The target is the core domain of a ClpS adaptor protein from a diatom of the class Coscinodiscophyceae. Its site is mostly helical, with a patch of tyrosine and methionine side chains bordered by charged residues.

Target sequence: MTLSAGPAVLDKPATKKEEKVDKEAKKESAGAKSKGWAVRLYNDPMNKREFVARCLTEVCGLNDGSAYQVMMAAHQFGRSVIGNYHLEMAELYRDQLTEHGLVVDMVPLDDE

The starting design, a 65-residue minibinder: QPLDTSQFSPAEQQSFFQELFDRIQAYEERMAELGYDAAYESDEFDRFFDRAYEALIAEYLARKQ

Co-folded model of the target and the binder:
């Protein structure tokens, strides 16, 4: 179970968790992903309410109550925000929801 | 026409829609036990949904009184 030779090499120099390390990657990532997008659901009489709520749960990961709340808001007011997401996730959810037959779009949040 | 939930607090709205989901889920389970698995494709499902929504609105309004 134990190897006896290890100790001599284990001077984990601790630490240096010194970091200076990857700030440029973080900065670029944050800059590239700082914009958010609202994915929105539109009312569509051709889709049953329970089907819509299931799509929101299965595709976007909304919990059951939130899925019902979003679905009912679209039903009552014509449109509802599903959630705010970074670009790649918003595109994925918009595409997957559209593939299920829901009427959805996405809009940037910069000015909203 | 039934009132919407905008007059309830955010916590009440969250609770409201979870309770609504639970009632609809129970309805769907009962219909499946009866061998009827297309319930939410029928007008009967839509009527049940609307009645459950209206009943919960009334219950939440009564809780505030």

The binder lays two helices over target Tyr68, Met71 and Met72, reaching a charged edge at Lys48, Arg49 and Glu50. All structures and binding effects here come from computation, not experiment. Each candidate is made from the best design so far, called the reference.

## Candidate 1: F21Y/D37E

F21Y/D37E is predicted to bind more tightly than the start and becomes the reference. Binder Tyr21 rests against target Asp64 and Tyr68, as the phenylalanine did, while position 37 makes no lasting contact. The added hydroxyl may suit this partly polar spot, but neither mutation is tested alone.

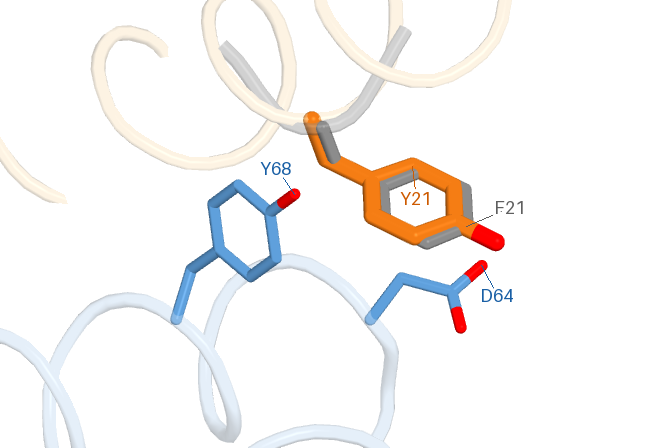
F21Y beside target Asp64 and Tyr68, with the old side chain gray, the new one orange and target residues blue. Only one of the repeated predictions is pictured each time, with dashes for its possible hydrogen bonds; a bond that most other predictions lack is treated as absent in the text.

## Candidate 2: D46E/A58R

D46E/A58R is predicted to bind more weakly and is dropped. Binder Asp46 forms salt bridges with target Lys48 and Arg49. The longer glutamate keeps the Arg49 bridge and adds a backbone hydrogen bond there, but loses Lys48. That loss may matter, though binder Arg58, outside the interface, could also contribute.

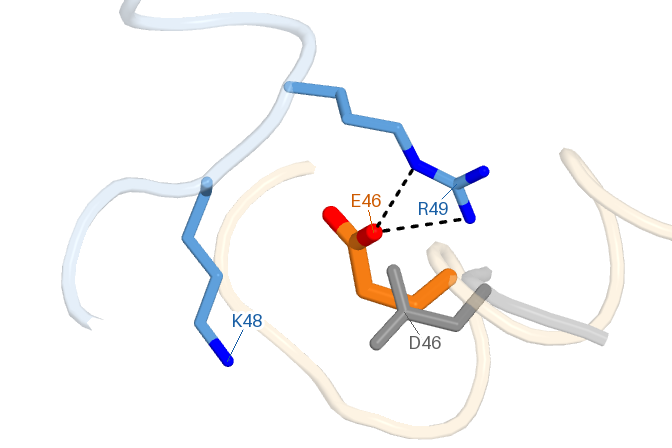
D46E with target Lys48 and Arg49.

## Candidate 3: E29A/I57L

With E29A/I57L, predicted binding is about the same, so the reference stays. Neither helical position holds a contact with the target before or after.

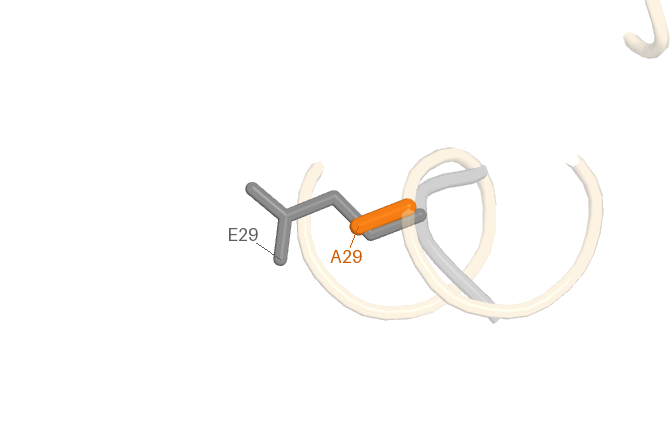
E29A, with no target residue near enough to draw.

## Candidate 4: S42E/D46E

S42E/D46E is predicted to bind much more weakly. Binder Glu42 now touches target Lys48, but position 46 again gives up its salt bridge to that lysine, and binder Tyr40 leaves target Glu50. Extra negative charge apparently does little unless it is placed to pair.

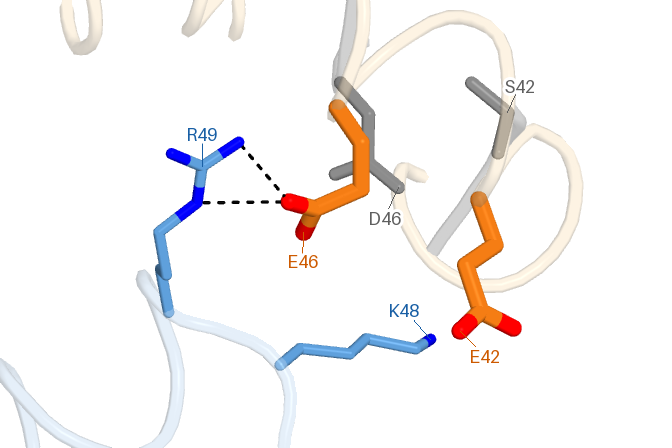
S42E/D46E near target Lys48 and Arg49.

## Candidate 5: F49R/Y53F

Much weaker binding is predicted for F49R/Y53F. The binder's new arginine bridges to target Glu50, but sits near the like-charged target Arg49 and loses the ring's contacts with Tyr68 and Met71. Binder Phe53 still meets target Met72 but lacks the hydroxyl to bond with Gln76. Binder Asp4 also leaves target Phe77. Either mutation could be responsible.

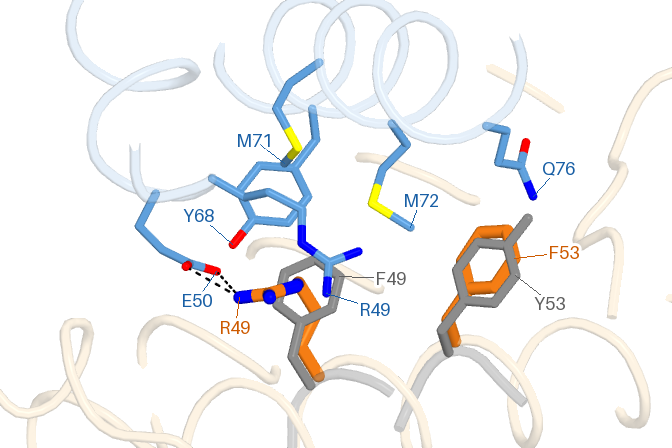
F49R/Y53F among target Arg49, Glu50, Tyr68, Met71, Met72 and Gln76.

## Candidate 6: Q1G/Y40E

Q1G/Y40E leaves predicted binding essentially unchanged and is not kept. Binder position 1 has no stable contact, while loop position 40 lets go of target Lys48 and stays against Glu50. The ring there seems dispensable.

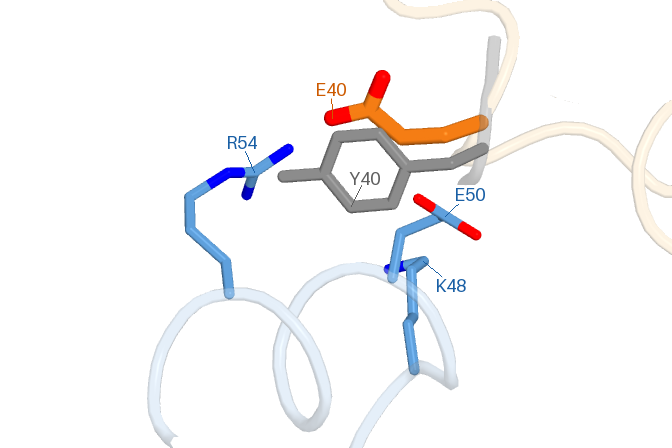
Y40E near target Lys48, Glu50 and Arg54.

## Candidate 7: L20Y/F45V

L20Y/F45V is predicted to bind far more weakly. In the reference, binder Leu20 lies against target Tyr68 and binder Phe45 against target Glu50. Tyrosine might crowd the first spot and valine underfill the second, but the candidate cannot be placed reliably, so its contacts are unknown.

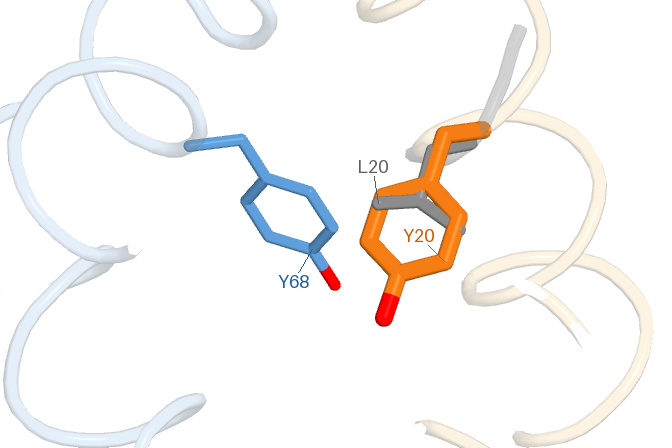
L20Y laid onto the reference pose, beside target Tyr68.

## Candidate 8: F17L/Q18T

For F17L/Q18T, predicted binding falls sharply. Binder Phe17 nestles among target Gly65, Tyr68, Gln69 and Met72, whereas binder Gln18 only grazes target Asp64 and Gly65. Glycine leaves room on a helix surface that a flat ring may fill better than leucine, though the new binding arrangement is uncertain.

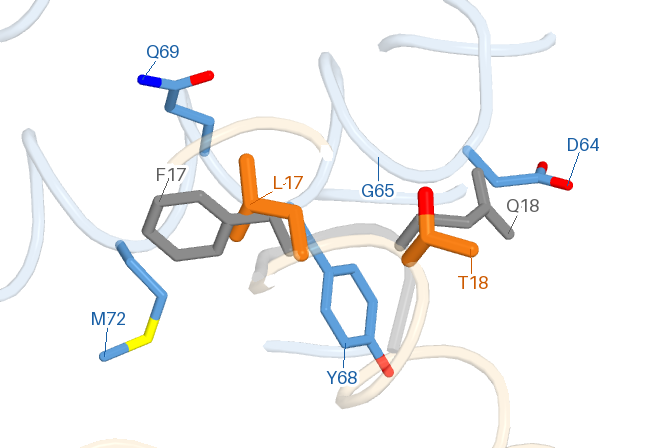
F17L/Q18T laid onto the reference pose, with target Asp64, Gly65, Tyr68, Gln69 and Met72.

## Candidate 9: D4S/F17V

D4S/F17V is also predicted to bind far more weakly, with no dependable model of the complex. Serine shortens the binder side chain that met target Phe77. Valine at binder position 17 is small and a poor helix former, so it plausibly cannot replace the ring.

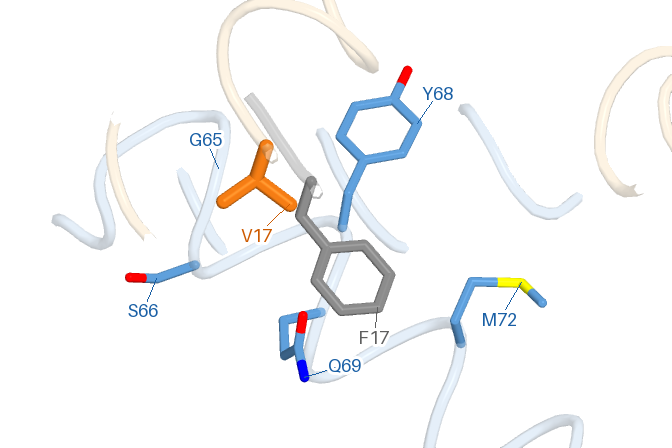
F17V with target Gly65, Ser66, Tyr68, Gln69 and Met72.

## Candidate 10: Q13K/L20S

Q13K/L20S brings a large predicted loss of binding. It replaces binder Gln13, which hydrogen-bonds to target Gln69, and puts a small polar group where leucine covered target Tyr68. Either change could hurt, and the modelled placement is too doubtful to show what survives.

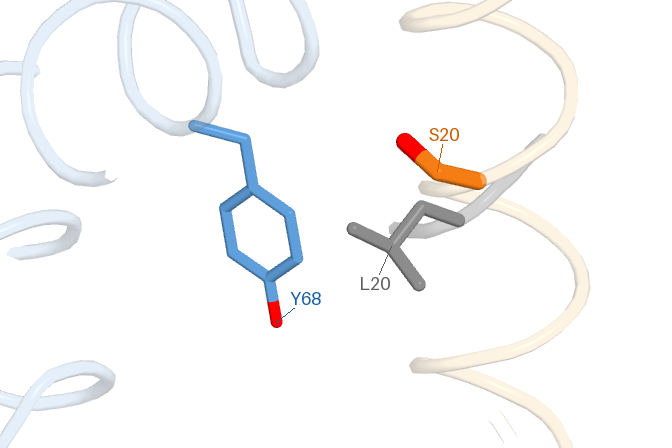
L20S laid onto the reference pose, next to target Tyr68.

## Candidate 11: F17A/L20K

F17A/L20K is predicted to bind much more weakly. Both original side chains cover target Tyr68; one shrinks to a methyl group and the other gains a charge. No reliable pose emerges, but lost hydrophobic packing is a likely cause.

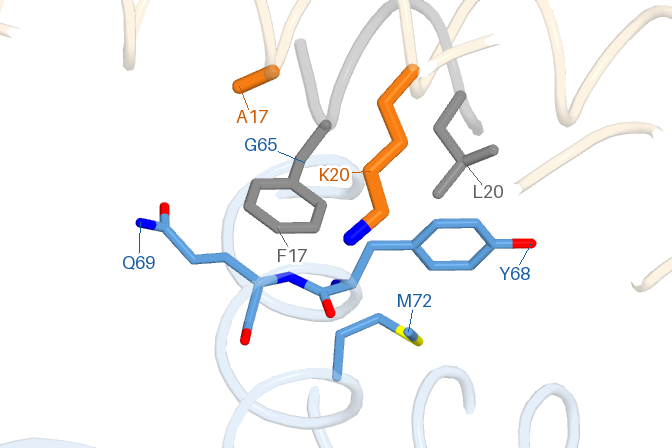
F17A/L20K laid onto the reference pose, facing target Gly65, Tyr68, Gln69 and Met72.

## Candidate 12: Q1I/Y21R

Weaker binding is predicted for Q1I/Y21R. Binder Arg21 still lies against target Asp64 and Tyr68 and even gains a salt bridge to Asp64, while position 1 stays unengaged. The contacts do not explain the decline; perhaps a ring fits here better than a flexible chain.

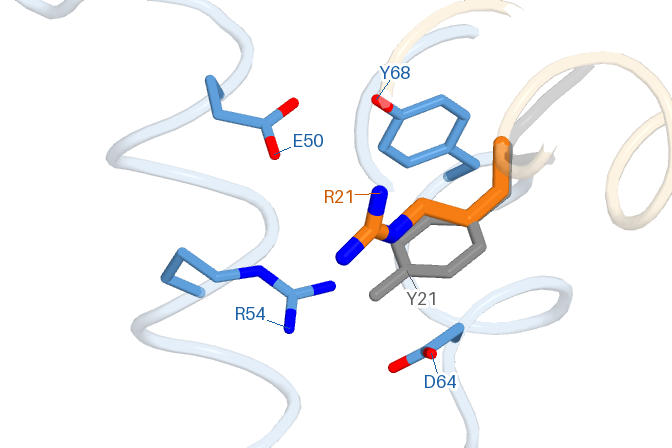
Y21R with target Glu50, Arg54, Asp64 and Tyr68.

## Candidate 13: L3A/Y21M

L3A/Y21M is predicted to bind far more weakly, and its position on the target is unresolved. Binder Leu3 has a backbone hydrogen bond to target Gln76, which alanine could in principle keep. Losing the ring against target Asp64 and Tyr68 is thus a plausible, unproven cause.

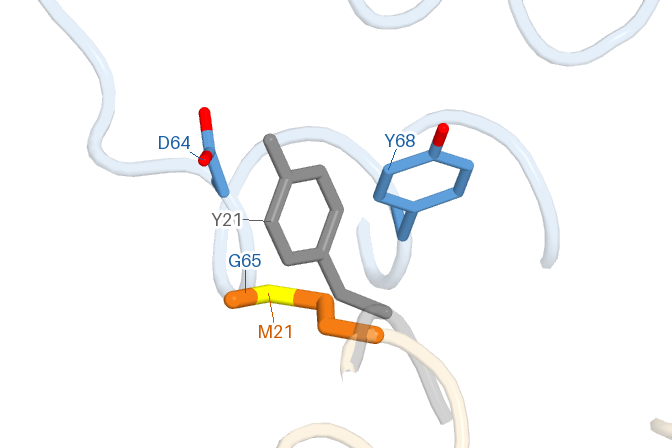
Y21M beside target Asp64, Gly65 and Tyr68.

## Candidate 14: D4N/Y40Q

D4N/Y40Q is predicted to bind about as tightly as the reference, which stands. Binder Asn4 still meets target Phe77, suggesting that the charge is unnecessary. Binder Gln40, like glutamate earlier, retains target Glu50 and releases Lys48.

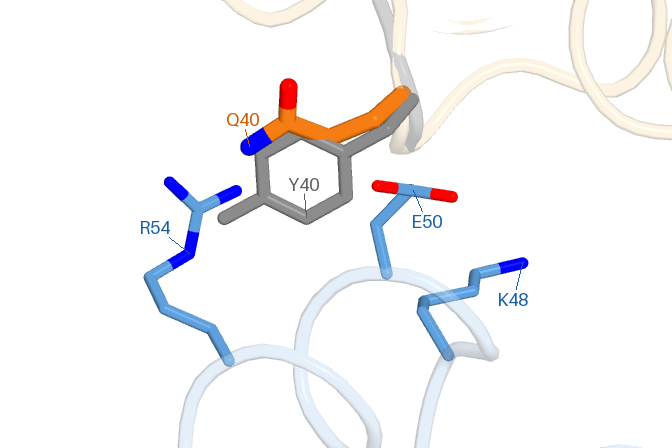
Y40Q near target Lys48, Glu50 and Arg54.

## Candidate 15: D4E/F49V

With D4E/F49V, the design is predicted to bind much more weakly. Binder Glu4 stays on target Phe77, but binder Val49 reaches only target Arg49 and Met72, losing Tyr68 and Met71 as arginine did. That gap is the likelier culprit. New contacts from binder Glu41 to target Lys48 and binder Tyr53 to target Gln76 do not compensate.

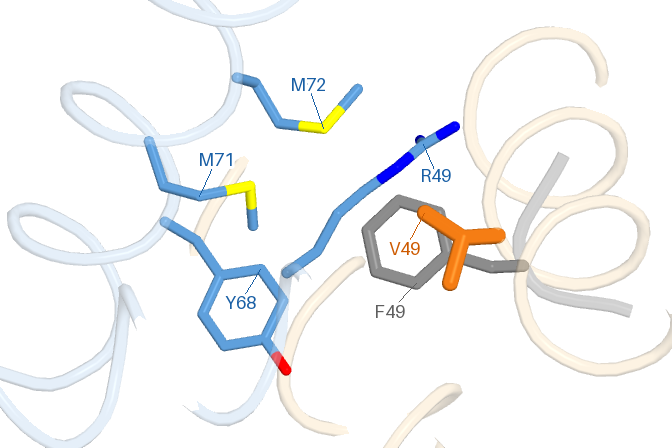
F49V among target Arg49, Tyr68, Met71 and Met72.

## Candidate 16: E29A/D46E

E29A/D46E is predicted to bind more tightly, and both mutations join the reference. Binder Glu46 keeps the salt bridge to target Arg49, adds backbone hydrogen bonding with it, and leans on Lys48. Binder Asp43 takes over the Lys48 bridge, and binder Tyr40 gains contact with target Phe51.

That replacement bridge, absent in candidates 2 and 4, may explain why D46E fares differently here. Binder Ala29 makes no lasting target contact but could help indirectly, so the gain belongs to the pair.

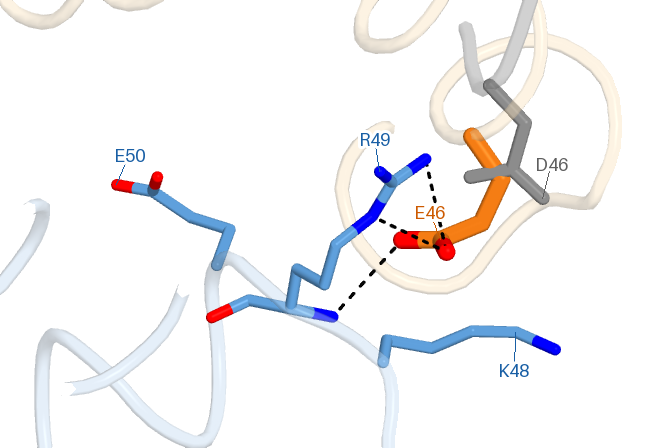
D46E with target Lys48, Arg49 and Glu50.

## Candidate 17: D50T/Y53K

Against the new reference, D50T/Y53K is predicted to bind far more weakly. Threonine removes the charge that paired with target Arg49, and lysine replaces the tyrosine that covered target Met72 and bonded to Gln76. Both could be costly, although the resulting complex is too uncertain to inspect.

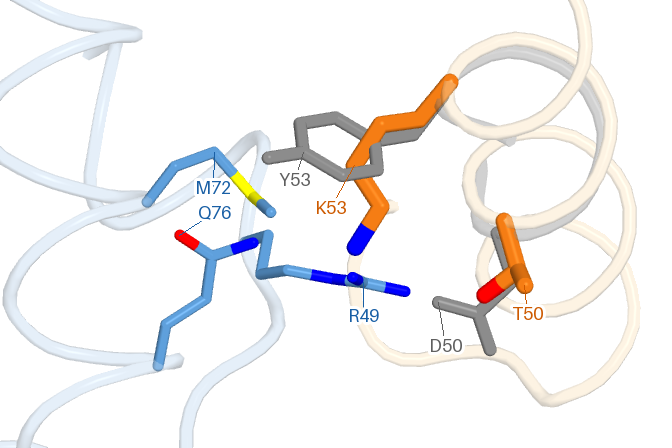
D50T/Y53K laid onto the reference pose, with target Arg49, Met72 and Gln76.

## Candidate 18: Y21H/E28D

Y21H/E28D makes little difference to predicted binding and is not adopted. Binder His21 preserves the contacts with target Asp64 and Tyr68, consistent with a preference for rings. Binder Asp28 keeps a salt bridge to target Arg54 while escaping the like charge of Glu50, with no net benefit for the pair.

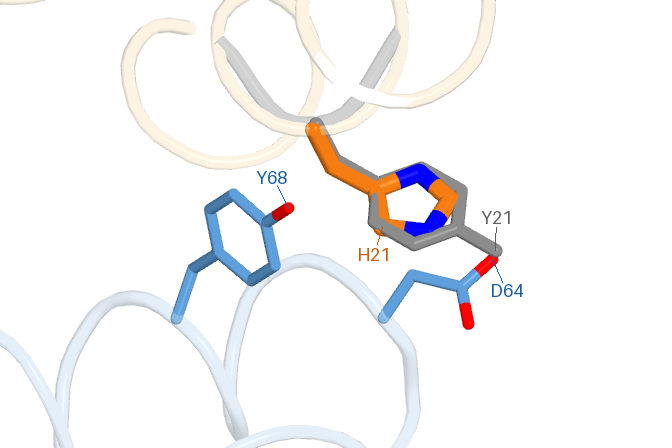
Y21H beside target Asp64 and Tyr68.

## The final design

The best design is candidate 16, carrying F21Y/E29A/D37E/D46E. It is predicted to bind much more tightly than the start, and its interface is modelled with confidence.

Final sequence: QPLDTSQFSPAEQQSFFQELYDRIQAYEARMAELGYEAAYESDEFERFFDRAYEALIAEYLARKQ

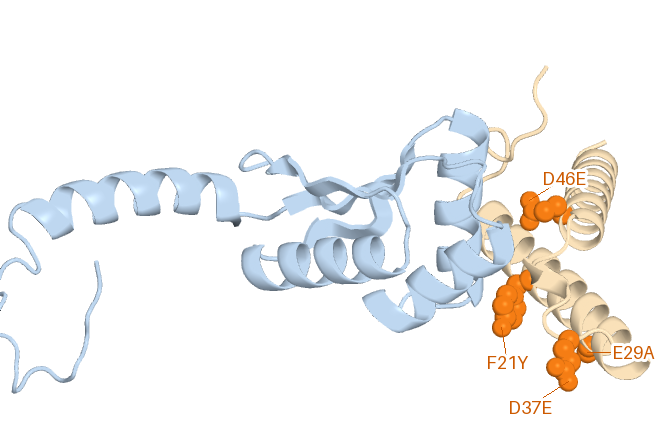
The final complex, with the target pale blue, the binder pale orange and side chains that differ from the start as orange spheres.

## What this target wants

The predictions favor broad hydrophobic cover of target Tyr68, Met71 and Met72: phenylalanines at binder positions 17 and 49, leucine at 20, a ring such as tyrosine at 21, and a tyrosine at 53 that also bonds to target Gln76. Because mutations came in pairs, these individual preferences are inferences.

At the charged edge, they favor acidic binder residues that engage each basic target side chain: Asp43 for Lys48, Glu46 and Asp50 for Arg49, and an acid at 28 for Arg54. Binder positions 4 and 40 appear to tolerate some polar replacements. The changes to avoid are shrinking or charging the central hydrophobic residues, trading a ring for a salt bridge, and leaving target Lys48 without an acidic partner.